# Shaping a minibinder for a HicB-like antitoxin

How can a small helical protein cover a surface where greasy side chains lie among acids and other polar groups? Burying hydrocarbon is generally favorable, but a polar group stripped of water needs a new partner. This site on the HicB-like antitoxin of toxin-antitoxin system domain-containing protein poses that problem across helices, strands and loops.

Target sequence: MDVFYPVVVTKEDGTYYGCIVDFDKFEDGEINYYATFGDSMEEAVSNLRETLGLHLADFLDVRKKFPEPSKVEDVKLKENQYLYILSVDPVYEVAKVTNALKKKTLTIPVWLDILAQEKNLNFSQILQKALKKELGIE

Starting 68-residue minibinder: SEEAARLEKEIEEYAAEIEELEKQIEENQNKREEEPGNTEISMKIVHLKMRLRRVLVKNLKKKNELAR

The two are predicted to dock like this:
Amino acid sequence: MDVFYPVVVTKEDGTYYGCIVDFDKFEDGEINYYATFGDSMEEAVSNLRETLGLHLADFLDVRKKFPEPSKVEDVKLKENQYLYILSVDPVYEVAKVTNALKKKTLTIPVWLDILAQEKNLNFSQILQKALKKELGIE
Amino acid sequence: SEEAARLEKEIEEYAAEIEELEKQIEENQNKREEEPGNTEISMKIVHLKMRLRRVLVKNLKKKNELAR
Repeated sequence: MDVFYPVVVTKEDGTYYGCIVDFDKFEDGEINYYATFGDSMEEAVSNLRETLGLHLADFLDVRKKFPEPSKVEDVKLKENQYLYILSVDPVYEVAKVTNALKKKTLTIPVWLDILAQEKNLNFSQILQKALKKELGIE
Repeated sequence: SEEAARLEKEIEEYAAEIEELEKQIEENQNKREEEPGNTEISMKIVHLKMRLRRVLVKNLKKKNELAR
């Protein structure tokens, strides 16, 4: 189930800076508009997804509820700022930033297992590479 | 400047530490060990990535200031 948070992109000197208004704040509560950046809108949004994942992982680690998202109409924008609604699957994004691993119990033919072990193959690495290929992630 | 060089050194140090911790997670998985420490290692990586982002932004802003 996705969560939604408003983000602000600030364009300065050919760089797209990004922040998530409900997380990227200084200690005095003022918004840090410069939490991440990219050379394009696409790169900035990609880095914002990772930044959100890092925040959510931190909240989960200390067992805090996620902040309630700010309403779009309550976000004030300056001239060089743009609003975007970031939608992420928190399970997926947190798993990416924590390098979370999951054990899978599988069966393969005995003859194949014998041959693979004789060559000292790493089953996990081979499986991961094959899955990434099938998903088009490589 | 001395500040830009310091920031670049910090970036290199954080990146190297993250890489080392990621190798530890892979090593534990390759041995097929159930390691409670992998959760702790993952959170160290999260916090290092947060610090790295802050330093990267500071470095970029310093470079832009010097280019004026």

All structures and binding effects here are computed, not measured. Each design is made from the current lead, initially the starting sequence, and compared with it. Mutations carry forward only when a design takes the lead.

## 1. M50Y and R53M

What do M50Y and R53M do in the binder's second helix?

Result: The design ranks lower. Binder Met50 originally rests against target Leu54 and Asp58, while Arg53 forms a salt bridge with target Glu50. The variant cannot be placed reliably, so its contacts are unknown.

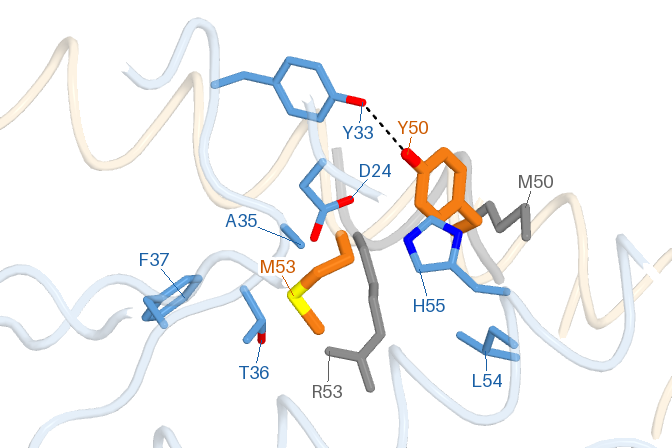
M50Y and R53M near target Thr36, Phe37 and Leu54, with old side chains gray, new ones orange and target residues blue. These views use one predicted model apiece and draw its polar contacts as dashes; some don't hold up in repeat predictions, and the text doesn't count them.

## 2. R53M

What about R53M alone?

Result: Predicted binding is essentially unchanged. Methionine trades the salt bridge and hydrogen bonds to target Thr36 and Thr51 for packing against Thr36 and Phe37. This suggests that the bulky tyrosine, alone or in combination, hurts design 1.

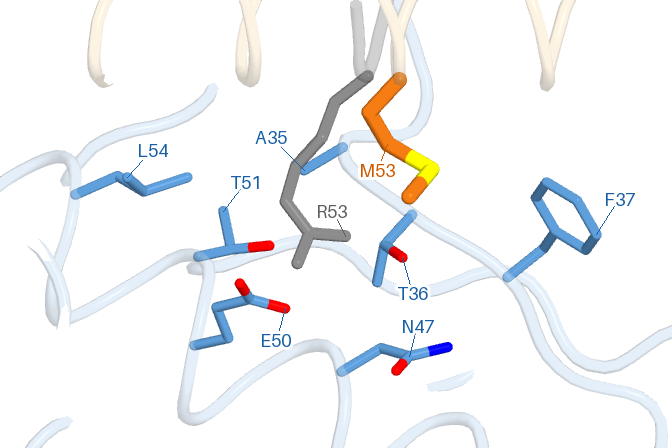
R53M beside target Thr36, Phe37, Glu50 and Thr51.

## 3. E33P, K49G and L56I

How do E33P in the first helix and K49G and L56I in the second fare?

Result: They underperform in silico, leaving no dependable pose. Glycine removes the side chain that reaches target Glu50 and Leu54, and isoleucine reshapes the one touching target Phe37. Proline and glycine may also destabilize the helices.

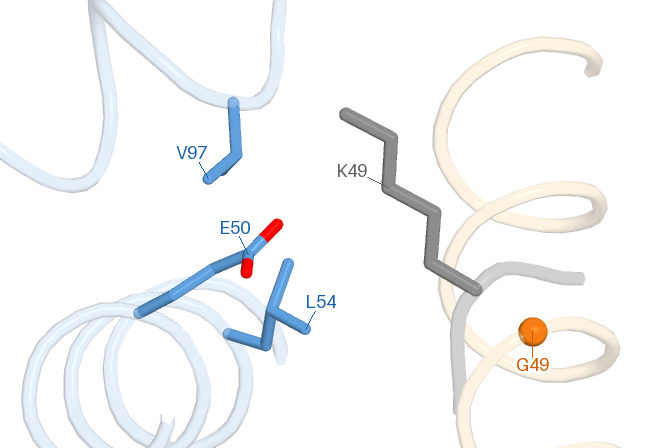
K49G beside target Glu50, Leu54 and Val97.

## 4. R32F

What happens when R32F puts an aromatic ring in the first helix?

Result: Predicted binding is greatly improved, making this the current lead. Arginine only grazes target Lys103, whereas phenylalanine lies against target loop residues Asn99 and Leu101. Binder Pro36 also meets that leucine, and this packing apparently outweighs the loop contacts lost by binder Glu22, Ile25 and Gln29.

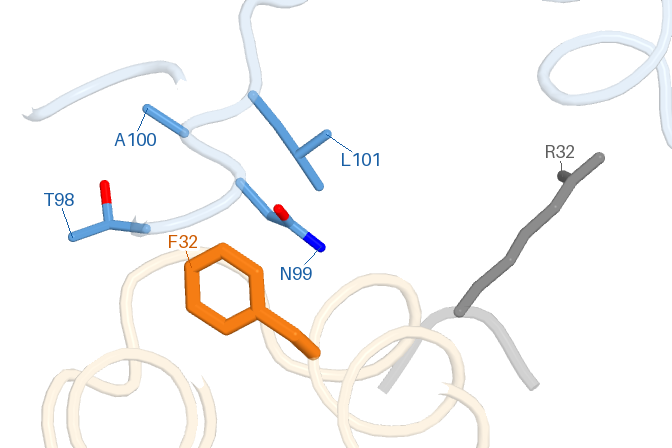
R32F near target Asn99 and Leu101, with the old binder laid onto the new pose.

## 5. M43R

How does a positive charge from M43R affect the second helix?

Result: The modelled interaction gets weaker. Arginine keeps methionine's contact with target Asp61 and adds a salt bridge. However, packing elsewhere against target Thr98 and Leu101 diminishes, perhaps costing more than the charge pair returns.

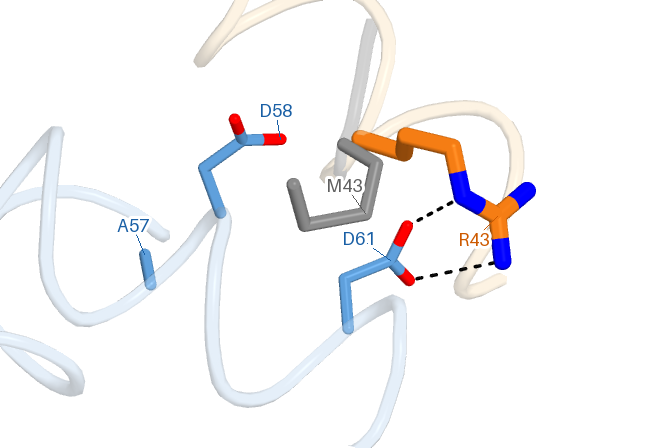
M43R beside target Ala57, Asp58 and Asp61.

## 6. Q29H and E33W

Do the rings introduced by Q29H and E33W matter in the first helix?

Result: The design ranks about the same. Binder position 29 still skims target Asn99, and position 33 exchanges one set of glancing contacts for another. Neither ring seems buried enough to contribute.

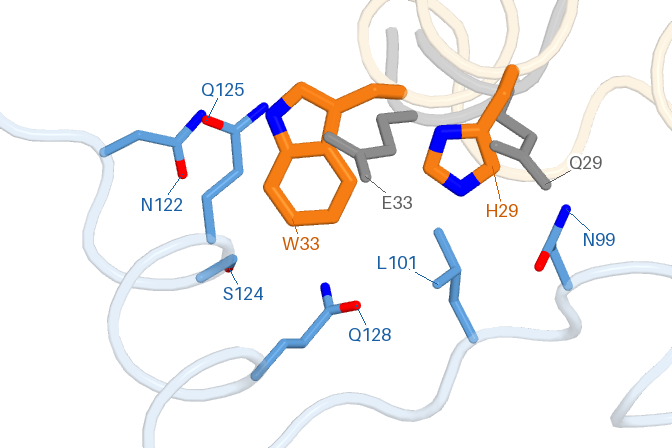
Q29H and E33W near target Asn99, Leu101, Ser124 and Gln128.

## 7. P36E, V46I and R53M

What follows from P36E in the binder's loop, with V46I and R53M?

Result: Predicted binding is sharply reduced, and the pose is uncertain. In the current lead, Pro36 touches target Leu101, and Val46 nestles among target Leu54, Ala57, Val97 and Thr98. Since R53M alone is neutral in design 2, lost loop packing or crowding by isoleucine seems a likelier cause.

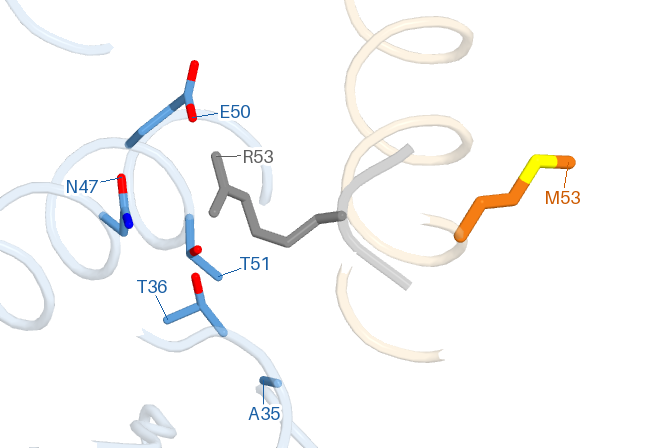
R53M near target Thr36, Asn47 and Glu50, with the variant laid onto the earlier pose.

## 8. L56F

What does L56F, a larger hydrophobic residue in the second helix, change?

Result: It ranks lower. Both leucine and phenylalanine contact target Phe37, while binder Arg53 loses touch with target Asn47. The contacts do not clearly explain the drop.

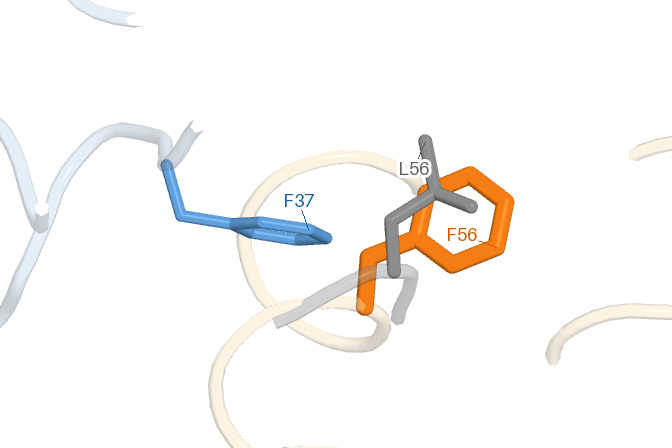
L56F beside target Phe37.

## 9. P36E, V46L and L60F

How does P36E combine with V46L and L60F in the second helix?

Result: The design underperforms badly in silico and has no trustworthy placement. Binder Leu60 normally sits against target Thr15, Tyr17 and Phe37. Enlarging it and binder Val46 may crowd the interface, although P36E, shared with design 7, is equally suspect.

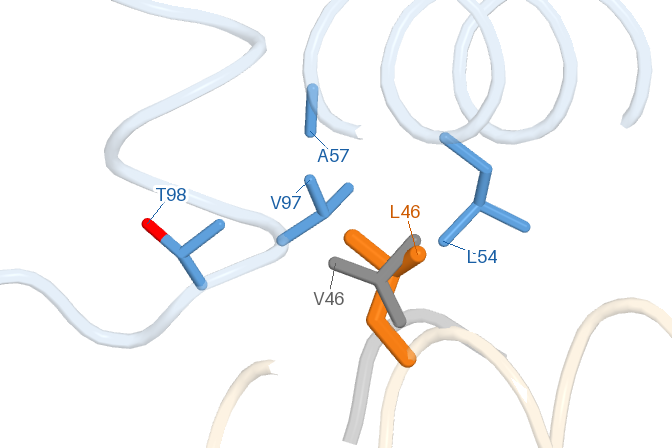
V46L among target Leu54, Ala57, Val97 and Thr98.

## 10. Q29Y and L60P

What comes of Q29Y and L60P, one in each helix?

Result: The modelled interaction gets much weaker. Tyrosine, like glutamine, hardly reaches target Asn99. Proline retains target Phe37 but loses Thr15 and Tyr17, and nearby binder Lys61 and Asn64 also lose contacts, consistent with a distorted helix.

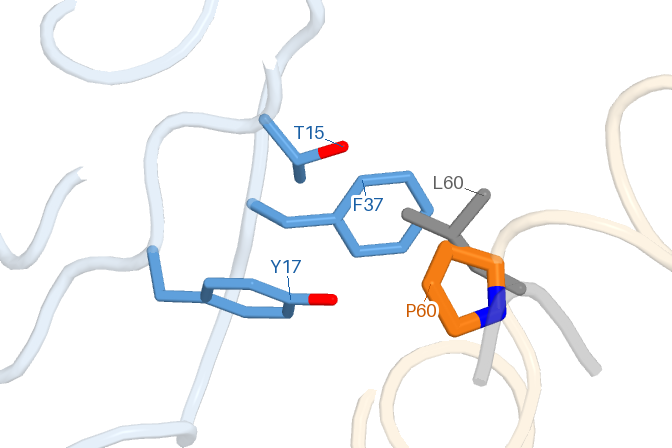
L60P beside target Thr15, Tyr17 and Phe37.

## 11. F32N, R53M and L56K

Where do F32N, R53M and L56K together leave the binder?

Result: It ranks higher and becomes the current lead. Binder Asn32 replaces ring packing with a hydrogen bond to the backbone of target Asn99. Methionine gives up arginine's polar bonds to lie against target Thr36 and Phe37, and lysine preserves leucine's contact with that ring, probably through its hydrocarbon stem. No single mutation can take the credit.

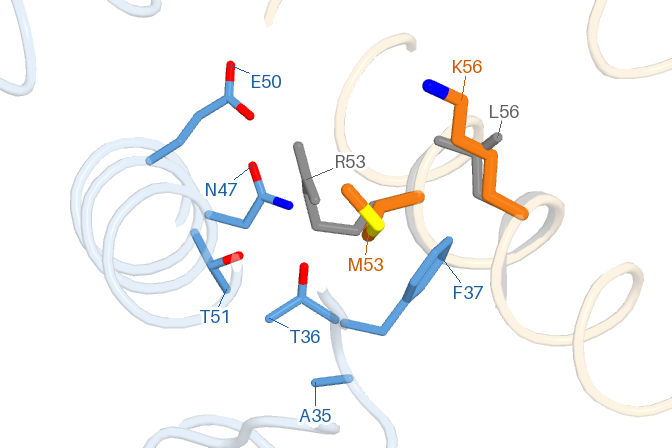
R53M and L56K near target Thr36, Phe37 and Glu50.

## 12. S42I, H47N and N64V

How does the second helix respond to S42I, H47N and N64V?

Result: Predicted binding is reduced. Isoleucine touches target Thr98 just as serine does, but the hydrogen bonds from binder His47 to target Asp58 and from binder Asn64 to target Tyr17 disappear. Either loss could matter.

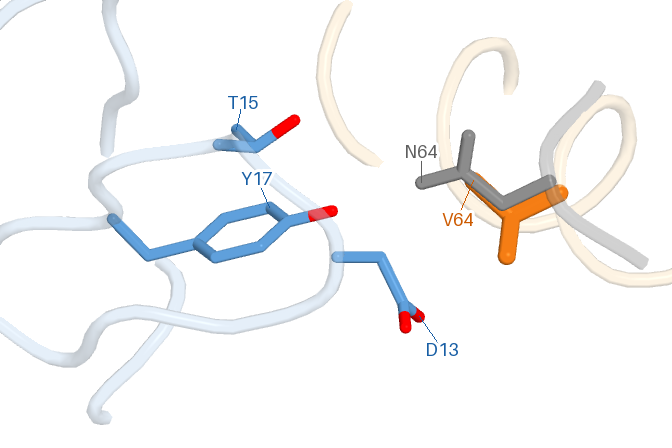
N64V beside target Asp13, Thr15 and Tyr17.

## 13. M43H and K49M

What about M43H and K49M in the same helix?

Result: This pair ranks far lower, without a reliable pose. In the current lead, Met43 contacts target Ala57 and Asp61, and Lys49 donates hydrogen bonds to target Asn99 and the Val97 backbone. Methionine's side chain cannot supply these, though the histidine may share responsibility.

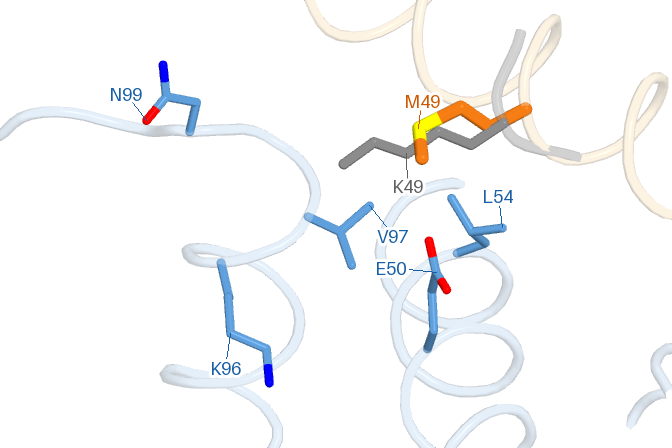
K49M near target Leu54, Val97 and Asn99.

## 14. Q29N and L60Q

What do the amides of Q29N and L60Q do?

Result: The modelled interaction gets stronger, and both mutations join the current lead. Binder Asn29 turns a marginal contact with target Asn99 into a hydrogen bond. Binder Gln60 gives up some of leucine's packing but keeps target Phe37 and hydrogen-bonds to target Thr15, as binder Asn64 now does too. Both mutations plausibly suit the site's polar edges.

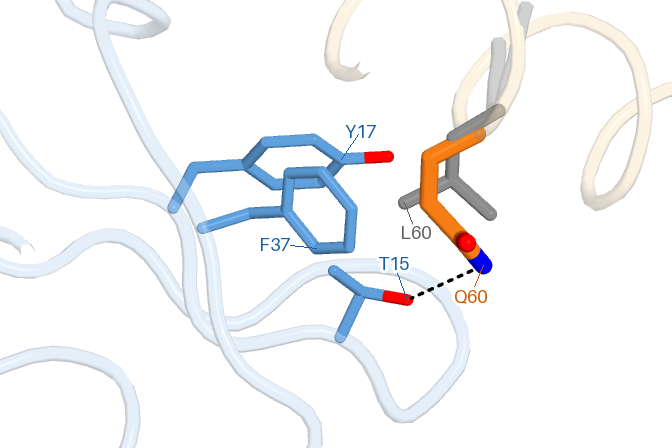
L60Q beside target Thr15, Tyr17 and Phe37.

## 15. H47L

What if H47L makes the second helix less polar?

Result: The design underperforms in silico. Histidine's hydrogen bond to target Asp58 vanishes, leucine finds no lasting partner, and binder Met50 also loses that aspartate. The acid appears to prefer a donor that can reach it.

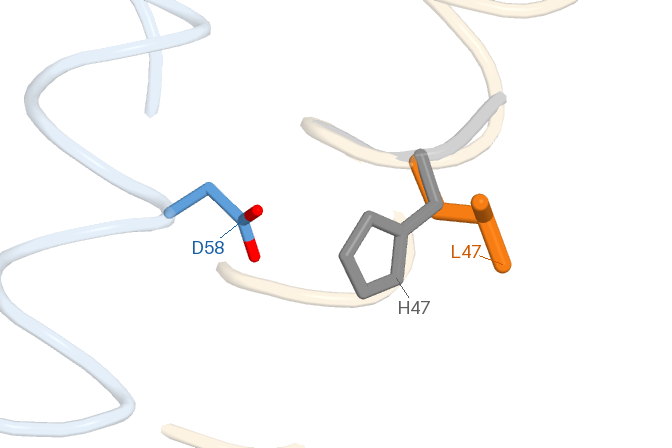
H47L beside target Asp58.

## 16. M50L and R68K

How do two conservative mutations, M50L and the C-terminal R68K, fare?

Result: Predicted binding is reduced. Lysine maintains the salt bridge to target Asp13, but leucine keeps only Leu54 of methionine's target partners, losing Asp58. Its shorter reach may be responsible, although contacts also shift elsewhere.

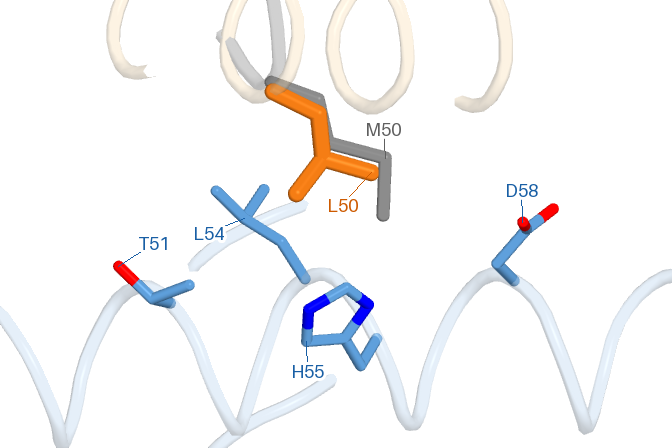
M50L near target Leu54, His55 and Asp58.

## 17. K49L

What happens when K49L removes a charge from the second helix?

Result: The modelled interaction gets weaker. Leucine still meets target Leu54 but cannot hydrogen-bond to the Val97 backbone. Lysine probably fits because it offers both a greasy stem and a polar tip.

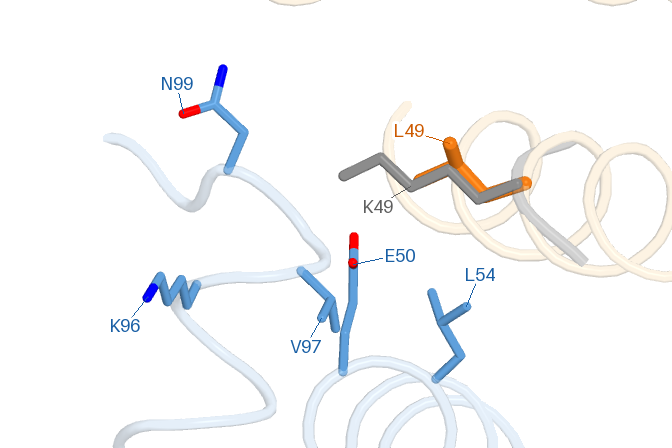
K49L near target Glu50, Leu54 and Val97.

## 18. N29K and E33A

What effect do N29K and E33A have in the first helix?

Result: Predicted binding is about unchanged, so the current lead stays. Binder Lys29 leans on target Asn99 without asparagine's hydrogen bond, and alanine loses most of glutamate's contact with target Leu101. A new hydrogen bond from binder Lys49 to target Asn99 may compensate.

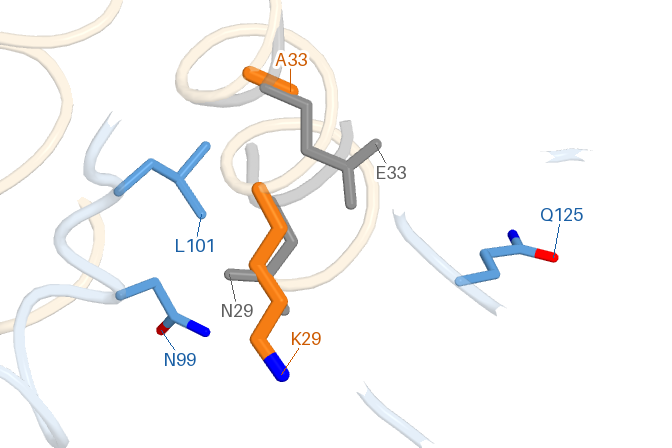
N29K and E33A near target Asn99, Leu101 and Gln125.

## What this target wants from a binder

Design 14 is the best overall and ranks far higher than the start, from which it differs by Q29N, R32N, R53M, L56K and L60Q.

Final sequence: SEEAARLEKEIEEYAAEIEELEKQIEENNNKNEEEPGNTEISMKIVHLKMRLMRVKVKNQKKKNELAR

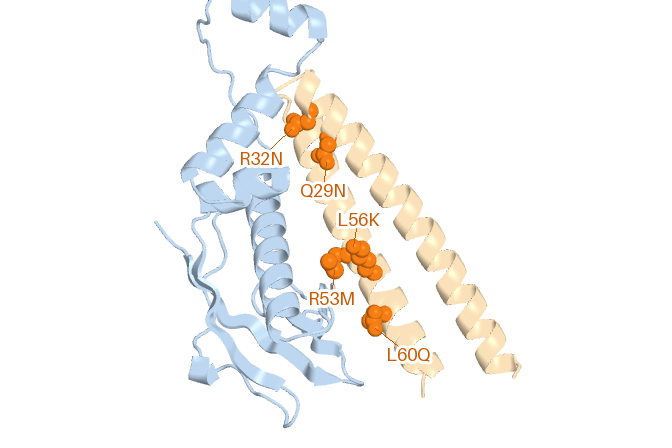
The final complex, with the target pale blue, the binder pale orange and side chains that differ from the start as orange spheres.

The predictions favor a second helix that carries most of the interface. Binder Met43, Val46 and Met50 provide packing around target Leu54, Ala57 and the neighboring acids. Beside them, binder His47 and Lys49 supply donors for target Asp58 and the Val97 backbone.

Over the target's strands, binder Met53, Lys56 and Val57 cover target Thr36 and Phe37, though arginine also serves at position 53. At the edges, the favored design uses amides: binder Asn29 and Asn32 for target Asn99, and binder Gln60 and Asn64 around target Thr15 and Tyr17. Phenylalanine is also strongly favored over arginine at binder position 32.

The predictions argue against leucine at binder position 47 or 49, arginine at 43 and phenylalanine at 56. With less certainty, because these mutations come in combinations, they also discourage enlarging Val46, replacing Pro36 or Met50, and putting proline or glycine into the helices.